An arginine stands on a target strand between a tyrosine and a threonine, offering a binder both a positive charge and a long flank to lean on. The target is an AsnC family transcriptional regulator from Pseudomonadota, possibly just one domain of it. Every structure and binding outcome here is computed, and none is measured.

Target: MANATLADHVGLSPSACLRRVAKLRESGVIRKTVAVIDPALVGRPLTAVINLEFHRHGNRYRQDFIKKVRTLEAVRQCYLVTGEVTGVLVLHMRDMAEYTALCETLFDADDNIVWYRTYIATEILKDEVGVAL

Starting minibinder: SLPPGSSLILGLRITEYNGEPQYRFAAQYSSPDVTAGPTLSTMKSPDGARAELEHLRDQLRAAAEAAGDDAAIAELERLYARNLARIDEEDAQ

Predicted complex (target, then binder):
């Protein structure tokens, strides 16, 4: 989004918008700028939501898992959550073969994962990142 | 035995990773008006597998009941009993 377009959206002059964005980046409010891309158009039409439970809680038991989710490109989101599950992932993948390989690497190999459950997305109704300003 | 246009899956595949059994489920009910699943899940203990099988059976049964699909309900209960026996057999080893 061009700076002038963003300025119009939030009711600021272009120069005031530039200064505000710079302050937000310095403060850490803006962490990065990204493009939202249709995964199917880049050859990753398979979207899955995965719920899981860890056996032992606490990040000291999850270091390898955390490293893998931060580096694997197919893993788009990963949340530690409250409730009956302890983790939720969103994946964008090429096909079921990639899904199987990721499950082996990320879940089957991790003794701290008790179970995981996969929901294949049949339709993506909303796919927006960030927060409304 | 299912009516035309409907389908039912309650599958269990037991695999091994590093010497430990993993219980892999696939569950789906589909008819023209009602759909449940598809759901894929993996349990790494026999007690977890029994709980998941019951959970999936209950989900599929509710969908088949909403569709009025008595044939699917009967088949579902047969698949449930067969898969429970398979979990028990693996656990006994």
């Amino acid at each position: 989004m061009a700076n002038a377009t963003l300025a119009d959206h939030v009711g600021l002059s272009p120069s005031a918008c530039l200064r505000r964005v710079a302050k937000l980046r310095e403060s850490g409010v803006i962490r990065k700028t990204v493009a939202v891309i249709d995964p199917a158009l880049v050859g990753r039409p398979l979207t899955a939501v995965i719920n899981l439970e860890f056996h032992r809680h606490g990040n000291r038991y999850r270091q390898d898992f955390i490293k893998k989710v931060r580096t694997l490109e197919a893993v788009r989101q990963c949340y530690l959550v409250t409730g009956e599950v302890t983790g939720v992932l969103v994946l964008h993948m090429r096909d079921m073969a990639e899904y199987t390989a990721l499950c082996e690497t990320l879940f089957d190999a991790d003794d701290n994962i008790v179970w995981y459950r996969t929901y294949i997305a049949t339709e993506i109704l909303k796919d927006e990142v960030g927060v409304a300003l | 035995s299912l009516p035309p246009g409907s389908s039912l899956i309650l599958g269990l595949r037991i695999t091994e990773y590093n010497g430990e059994p993993q219980y892999r489920f696939a569950a789906q009910y589909s008819s023209p008006d009602v759909t449940a699943g598809p759901t894929l899940s993996t349990m790494k203990s026999p007690d977890g597998a029994r709980a998941e099988l019951e959970h999936l059976r209950d989900q599929l049964r509710a969908a088949a009941e909403a569709a009025g699909d008595d044939a699917a309900i009967a088949e579902l209960e047969r698949l449930y009993a067969r898969n429970l026996a398979r979990i028990d057999e693996e656990d006994a080893q």

That arginine is the target's R117, and the binder's fourth strand pairs with its strand. Residues numbered 96 or higher below are the target's; all others are the binder's.

## Trial 1: Position 24

R24, on the binder's second strand, forms a salt bridge with the target's D108 and a hydrogen bond to Y116. Is the R24Y variant going to bind worse? Yes, it is predicted to. Tyrosine hydrogen-bonds to D108 but loses Y116, and a neutral hydroxyl is probably a poor replacement for the charge pair.

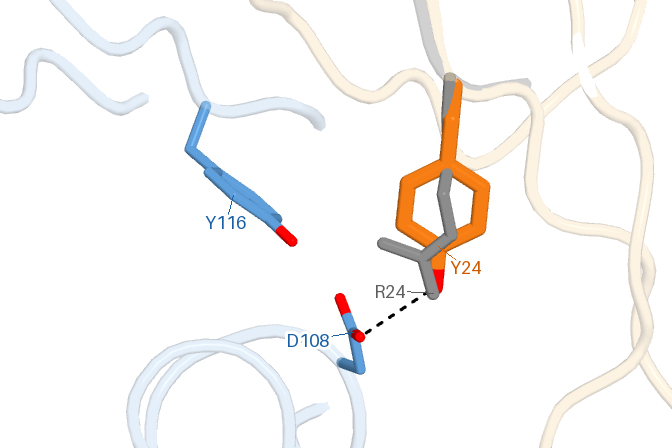
R24Y beside D108 and Y116, with the old side chain gray, the new one orange and target residues blue. Each close-up shows one of several predicted models, with close polar atoms joined by dashes; the text goes by what most predictions agree on, which may be fewer bonds.

## Trial 2: Positions 38 and 44

P38, in a loop, has no lasting target contact. K44, also in a loop, hydrogen-bonds to the backbone of F107, D110 and I113, rests against I113 and V114, and pairs its backbone with V114. Should P38E with K44E be avoided? Yes, predicted binding drops sharply. No reliable bound arrangement emerges. Backbone oxygens suit a lysine's positive tip and would likely repel glutamate, though P38E may share the blame.

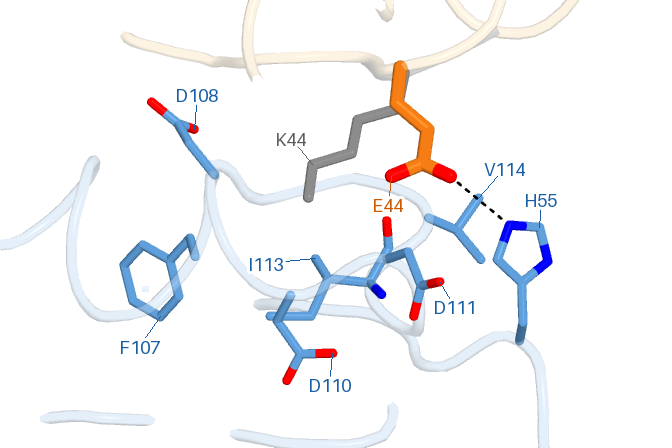
K44E near the target's F107, D110, I113 and V114.

## Trial 3: Position 44

K44F alone exchanges that backbone-binding lysine for an aromatic ring. What is the impact on binding strength? The computed strength decreases greatly. Phenylalanine touches D108 and the stretch from I113 to Y116, but the hydrogen bonds are gone. Nearby, E52 gains packing on R117 while T39 loses it. Broad contact apparently cannot replace the lysine's polar bonds.

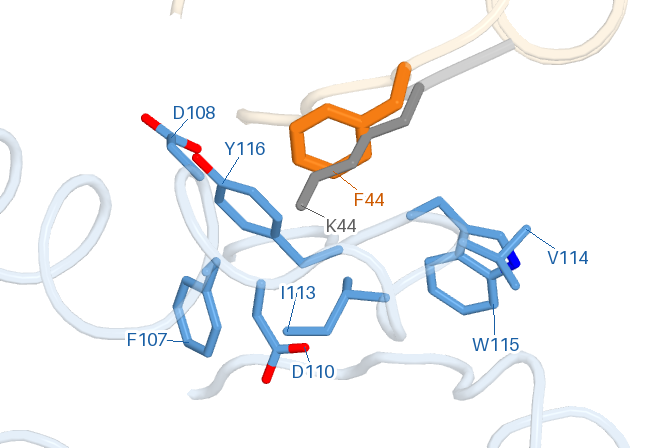
K44F with the target's F107, D108, D110 and I113 through Y116.

## Trial 4: Position 40

L40, on the fourth strand, lies against Y99 and pairs its backbone with T118. Would L40V be a gain or a loss? A loss, in the prediction. Valine keeps the backbone pairing but misses Y99 here, suggesting that a shorter side chain fills this hydrophobic spot less well.

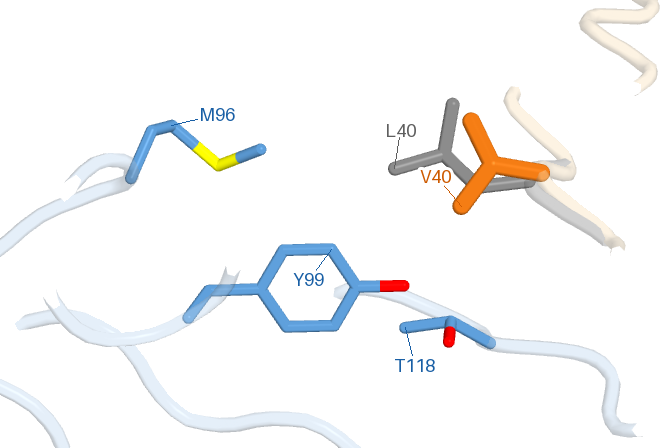
L40V with the target's M96, Y99 and T118.

## Trial 5: Position 55

H55, on the binder's helix, only grazes R117. Does the H55D variant hold on as well as before? Yes, about as well, by the model's estimate. Aspartate finds no consistent contact, so its charge seems to go unused. The substitution is not kept.

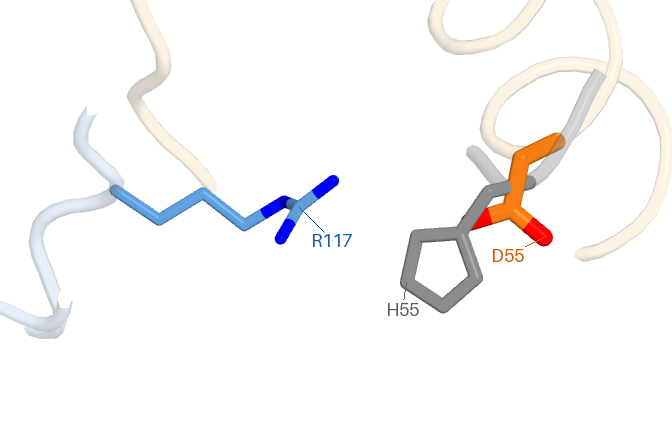
H55D near the target's R117.

## Trial 6: Position 44

K44Q puts a neutral amide where lysine meets the backbone of F107, D110 and I113. Is this variant going to bind worse? Yes, much worse, the model predicts. Glutamine keeps the bonds to I113 and V114 but loses F107 and D110, and the binder's Q22 lets go of D108. Polarity alone seems insufficient for this pocket.

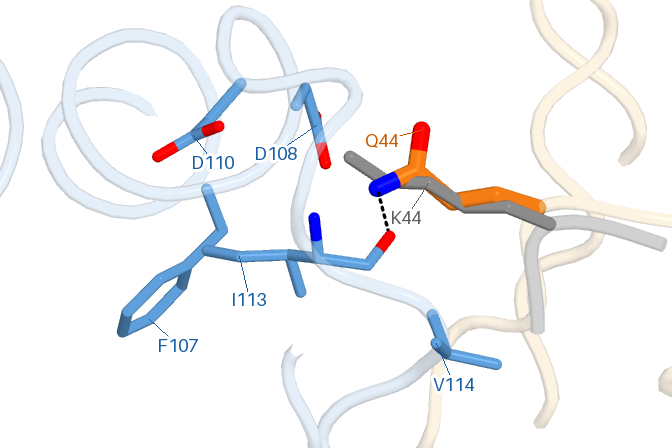
K44Q with the target's F107, D110, I113 and V114.

## Trial 7: Positions 39 and 42

On the fourth strand, T39 leans on R117, while T42 meets Y116 through backbone pairing, a further hydrogen bond and packing. Should T39S with T42S be avoided? Yes, computed binding falls steeply. S39 merely brushes T118, and S42 loses the further hydrogen bond. Threonine favors strands more than serine does, so both shape and contact may suffer, in shares we cannot separate.

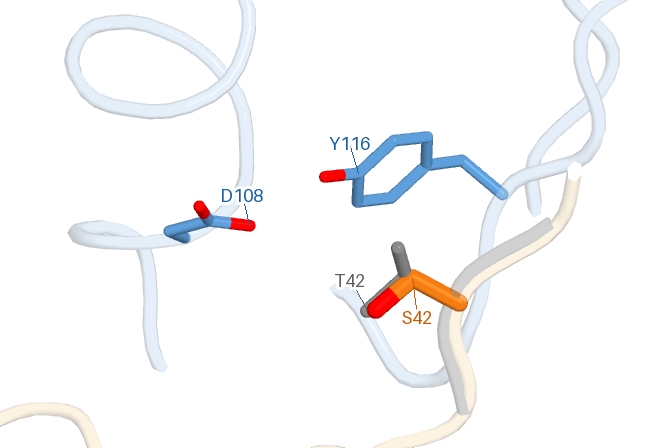
T42S beside the target's D108 and Y116.

## Trial 8: Positions 17 and 52

Y17, on the first strand, rests on D108 and A109, and E52, on the helix, forms a salt bridge with R117. How do Y17L and E52Y together affect binding strength? The predicted strength decreases greatly. Leucine keeps the same partners, Y52 only packs against R117, and Q22 loses D108. The missing salt bridge is a plausible cause, though neither substitution is tested alone.

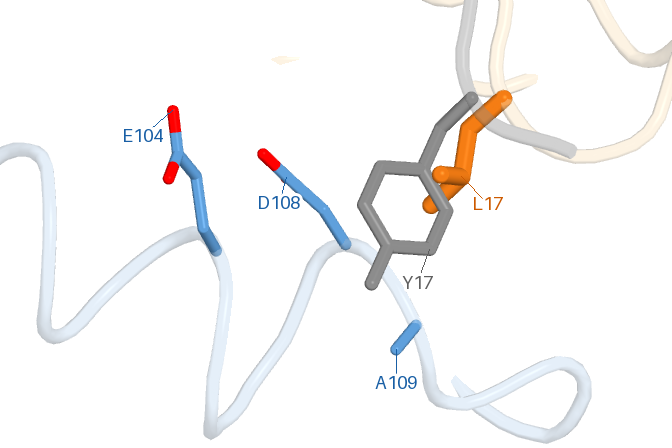
Y17L with the target's E104, D108 and A109.

## Trial 9: Positions 40 and 44

L40 touches Y99, and K44 reaches the backbone around D110. Would L40N with K44R be a gain or a loss? A large predicted loss. The model cannot place the binder with confidence. Asparagine brings polarity to a hydrophobic spot, and arginine's broad tip may not fit where lysine's does; either could be responsible.

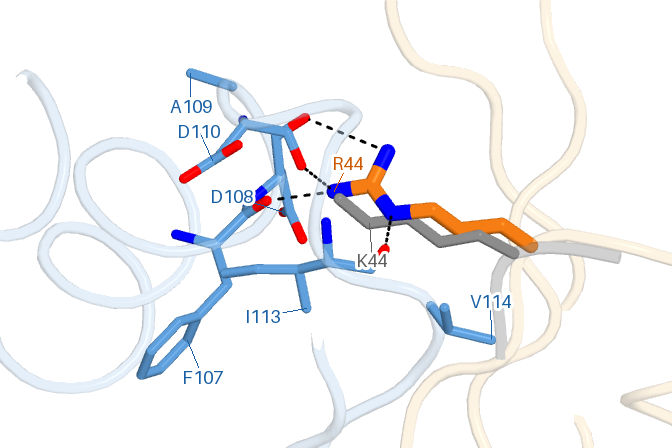
K44R near the target's F107, D110, I113 and V114.

## Trial 10: Positions 40 and 43

L40 lies on Y99, and M43, farther along the strand, lies on W115. Does a variant with L40V and M43T hold on as well as before? No, it is expected to hold far less well. This time valine touches Y99 and T118, threonine still meets W115, and T39 gains Y119, while K44 loses its packing on V114. Since L40V alone costs less, M43T probably adds harm, perhaps by covering the tryptophan less fully.

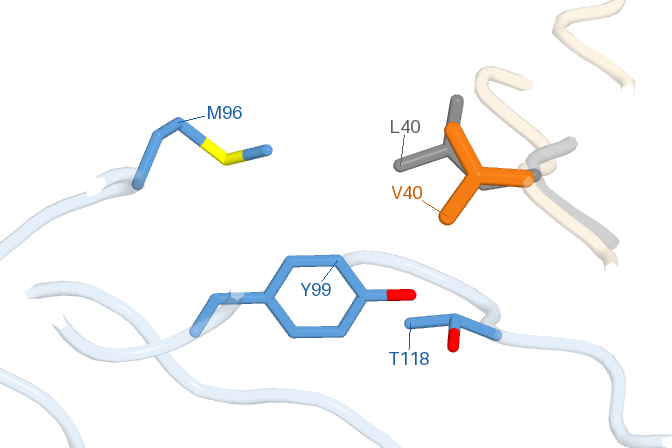
L40V with the target's M96, Y99 and T118.

## Trial 11: Positions 40 and 42

L40 and T42 pair with the target strand and touch Y99 and Y116, respectively. Is the variant with L40W and T42E going to bind worse? Yes, far worse in the calculation. No trustworthy complex forms. Tryptophan may be too bulky, or glutamate unwelcome near the acidic D108, but there are no contacts to settle it.

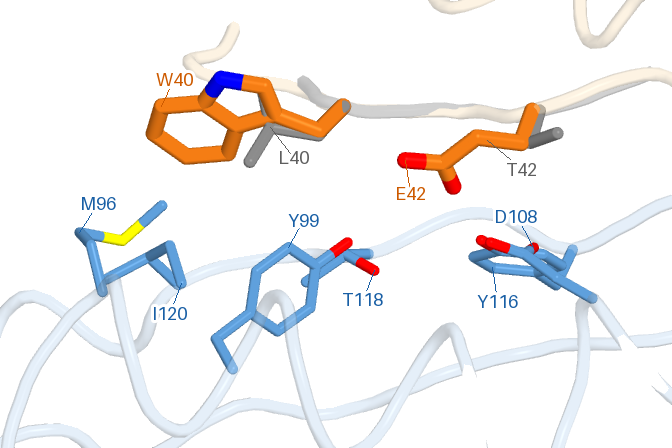
L40W and T42E with the target's M96, Y99, D108, Y116, T118 and I120.

## Trial 12: Positions 24 and 40

R24 bonds to D108 and Y116, while L40 rests on Y99. Should R24E with L40T be avoided? Yes, modelled binding drops. E24 has no stable partner, T40 keeps only its backbone pairing, and Q22 loses its hydrogen bond to D108. Like charges facing each other and a smaller side chain at 40 could both contribute.

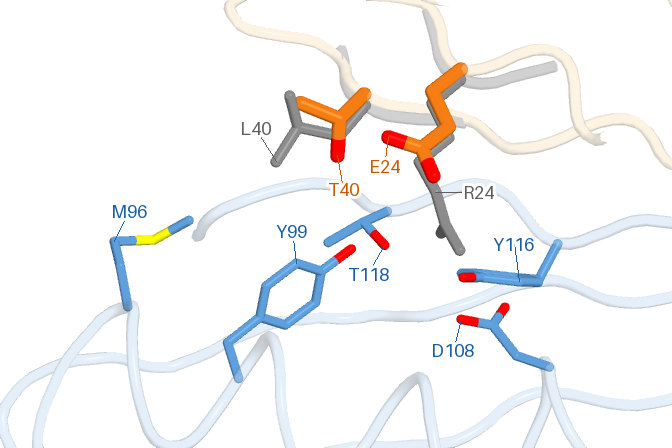
R24E and L40T with the target's M96, Y99, D108, Y116 and T118.

## Trial 13: Positions 40 and 55

In the starting design, still the best design so far, L40 touches Y99 and H55 grazes R117. What do L40F and H55F together do to binding strength? The predicted strength increases. F40 keeps the T118 pairing and trades Y99 for M96 and I120, while F55 settles against R117. Either ring may help, one by filling a hydrophobic patch and the other by covering the arginine. Both are carried forward.

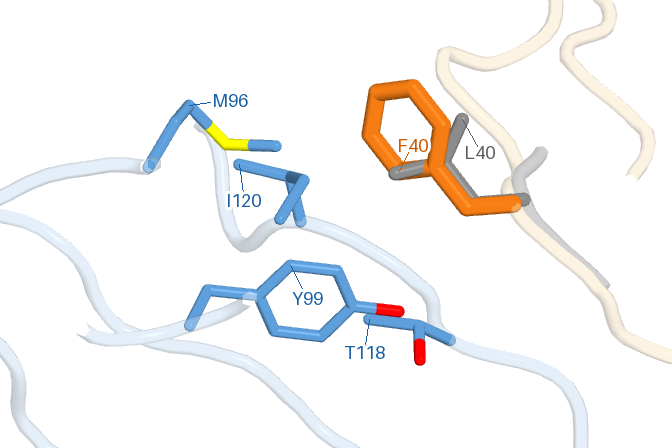
L40F with the target's M96, Y99, T118 and I120.

## Trial 14: Position 17

In the best design so far, Y17 touches only A109. Would Y17R be a gain or a loss? A predicted gain. Arginine lies against both D108 and A109, although R24 loses its hydrogen bond to Y116 and K44 loses one it had formed with the backbone of D108. A long, positive side chain plausibly suits this acidic corner, even without a salt bridge. Y17R is kept.

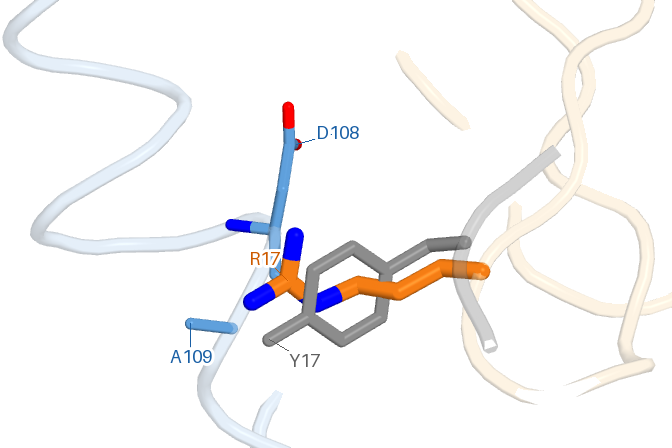
Y17R beside the target's D108 and A109.

## Trial 15: Positions 22 and 39

Q22, on the second strand, hydrogen-bonds to the backbone of D108, and T39 now touches R117 and Y119. Does a variant with Q22M and T39I hold on as well as the best design so far? Yes, and even better, according to the model. Methionine replaces the hydrogen bond with packing on D108, and isoleucine keeps threonine's partners. More nonpolar contact may explain it, though we cannot credit either alone. Both are retained.

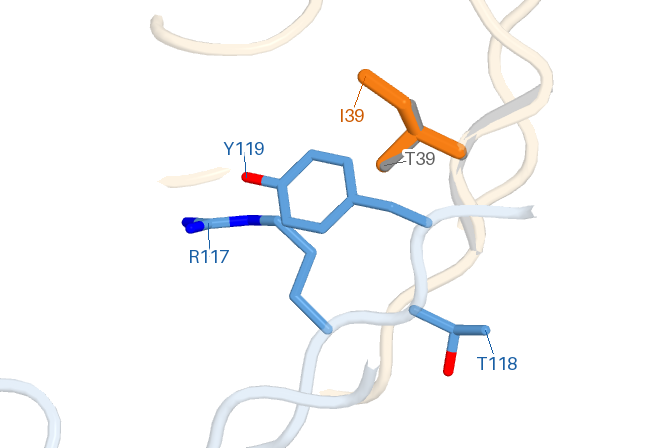
T39I with the target's R117, T118 and Y119.

## Trial 16: Position 41

S41, on the fourth strand, sits against R117. Is the S41E variant going to bind worse than the best design so far? Yes, it is predicted to bind much worse. Glutamate does form a salt bridge with R117, but F55 loses its contact there. The longer side chain probably crowds an arginine that E52 already pairs with, so we keep serine.

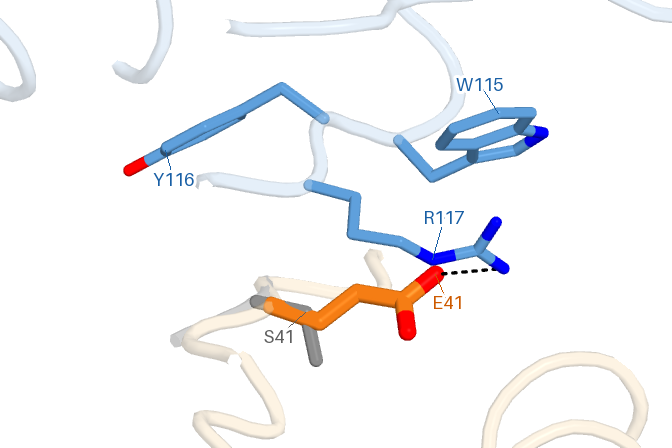
S41E with the target's W115, Y116 and R117.

## Trial 17: Position 52

E52 makes its salt bridge from the helix to R117. Should E52W be avoided? Yes, predicted binding falls a long way. Tryptophan packs against R117, but the bridge disappears and both I39 and F55 lose their contact with the arginine. As with tyrosine here, a ring seems unable to stand in for the charge.

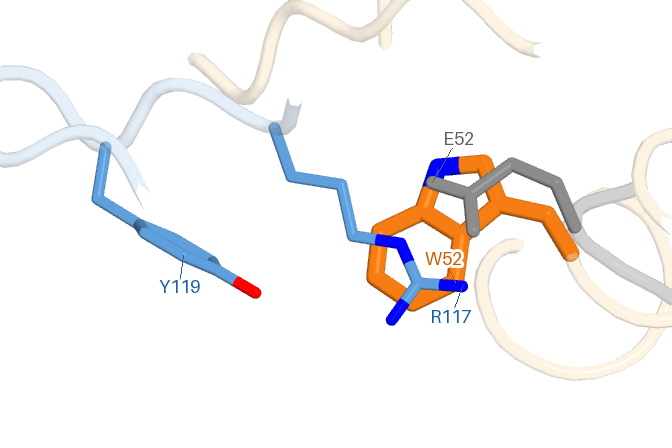
E52W with the target's R117 and Y119.

## What the target wants

The best design overall comes from trial 15 and carries Y17R, Q22M, T39I, L40F and H55F. It is predicted to bind far better than the start, with a confidently modelled interface.

Final design: SLPPGSSLILGLRITERNGEPMYRFAAQYSSPDVTAGPIFSTMKSPDGARAELEFLRDQLRAAAEAAGDDAAIAELERLYARNLARIDEEDAQ

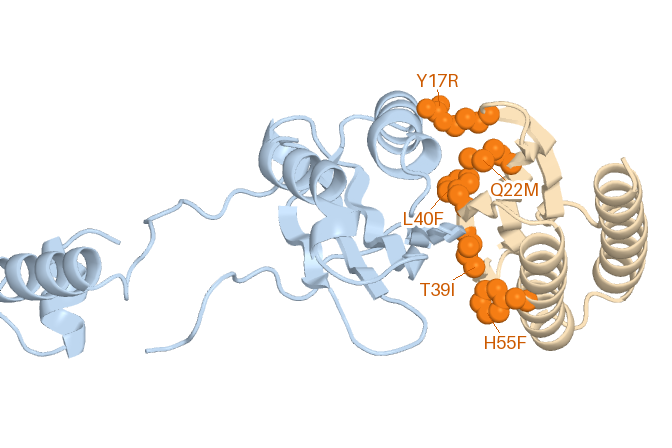
The final complex, with the target pale blue, the binder pale orange and the substituted side chains as orange spheres.

The predictions favor a binder whose backbone at 40, 42 and 44 pairs with the target's T118, Y116 and V114. Lysine is preferred at 44, bonding to the backbone of F107, D110 and I113; every replacement tried fares far worse. Along the strand, the favored design has phenylalanine at 40 against M96 and I120, threonine at 42 against Y116, and methionine at 43 against W115.

Around the target's D108, the predictions favor arginines at 17 and 24, with R17 also bonding to its backbone in the final model and M22 packing alongside. Around R117, they favor glutamate at 52, a small serine at 41, and nonpolar cover from I39 and F55. The evidence for M22, I39, F40, T42, M43 and F55 comes from paired substitutions, so their individual worth is less certain.

The predictions argue against small or polar side chains at 40, losing the positive charge at 24, aromatic rings at 52, and an added glutamate at 41, even though it makes a salt bridge.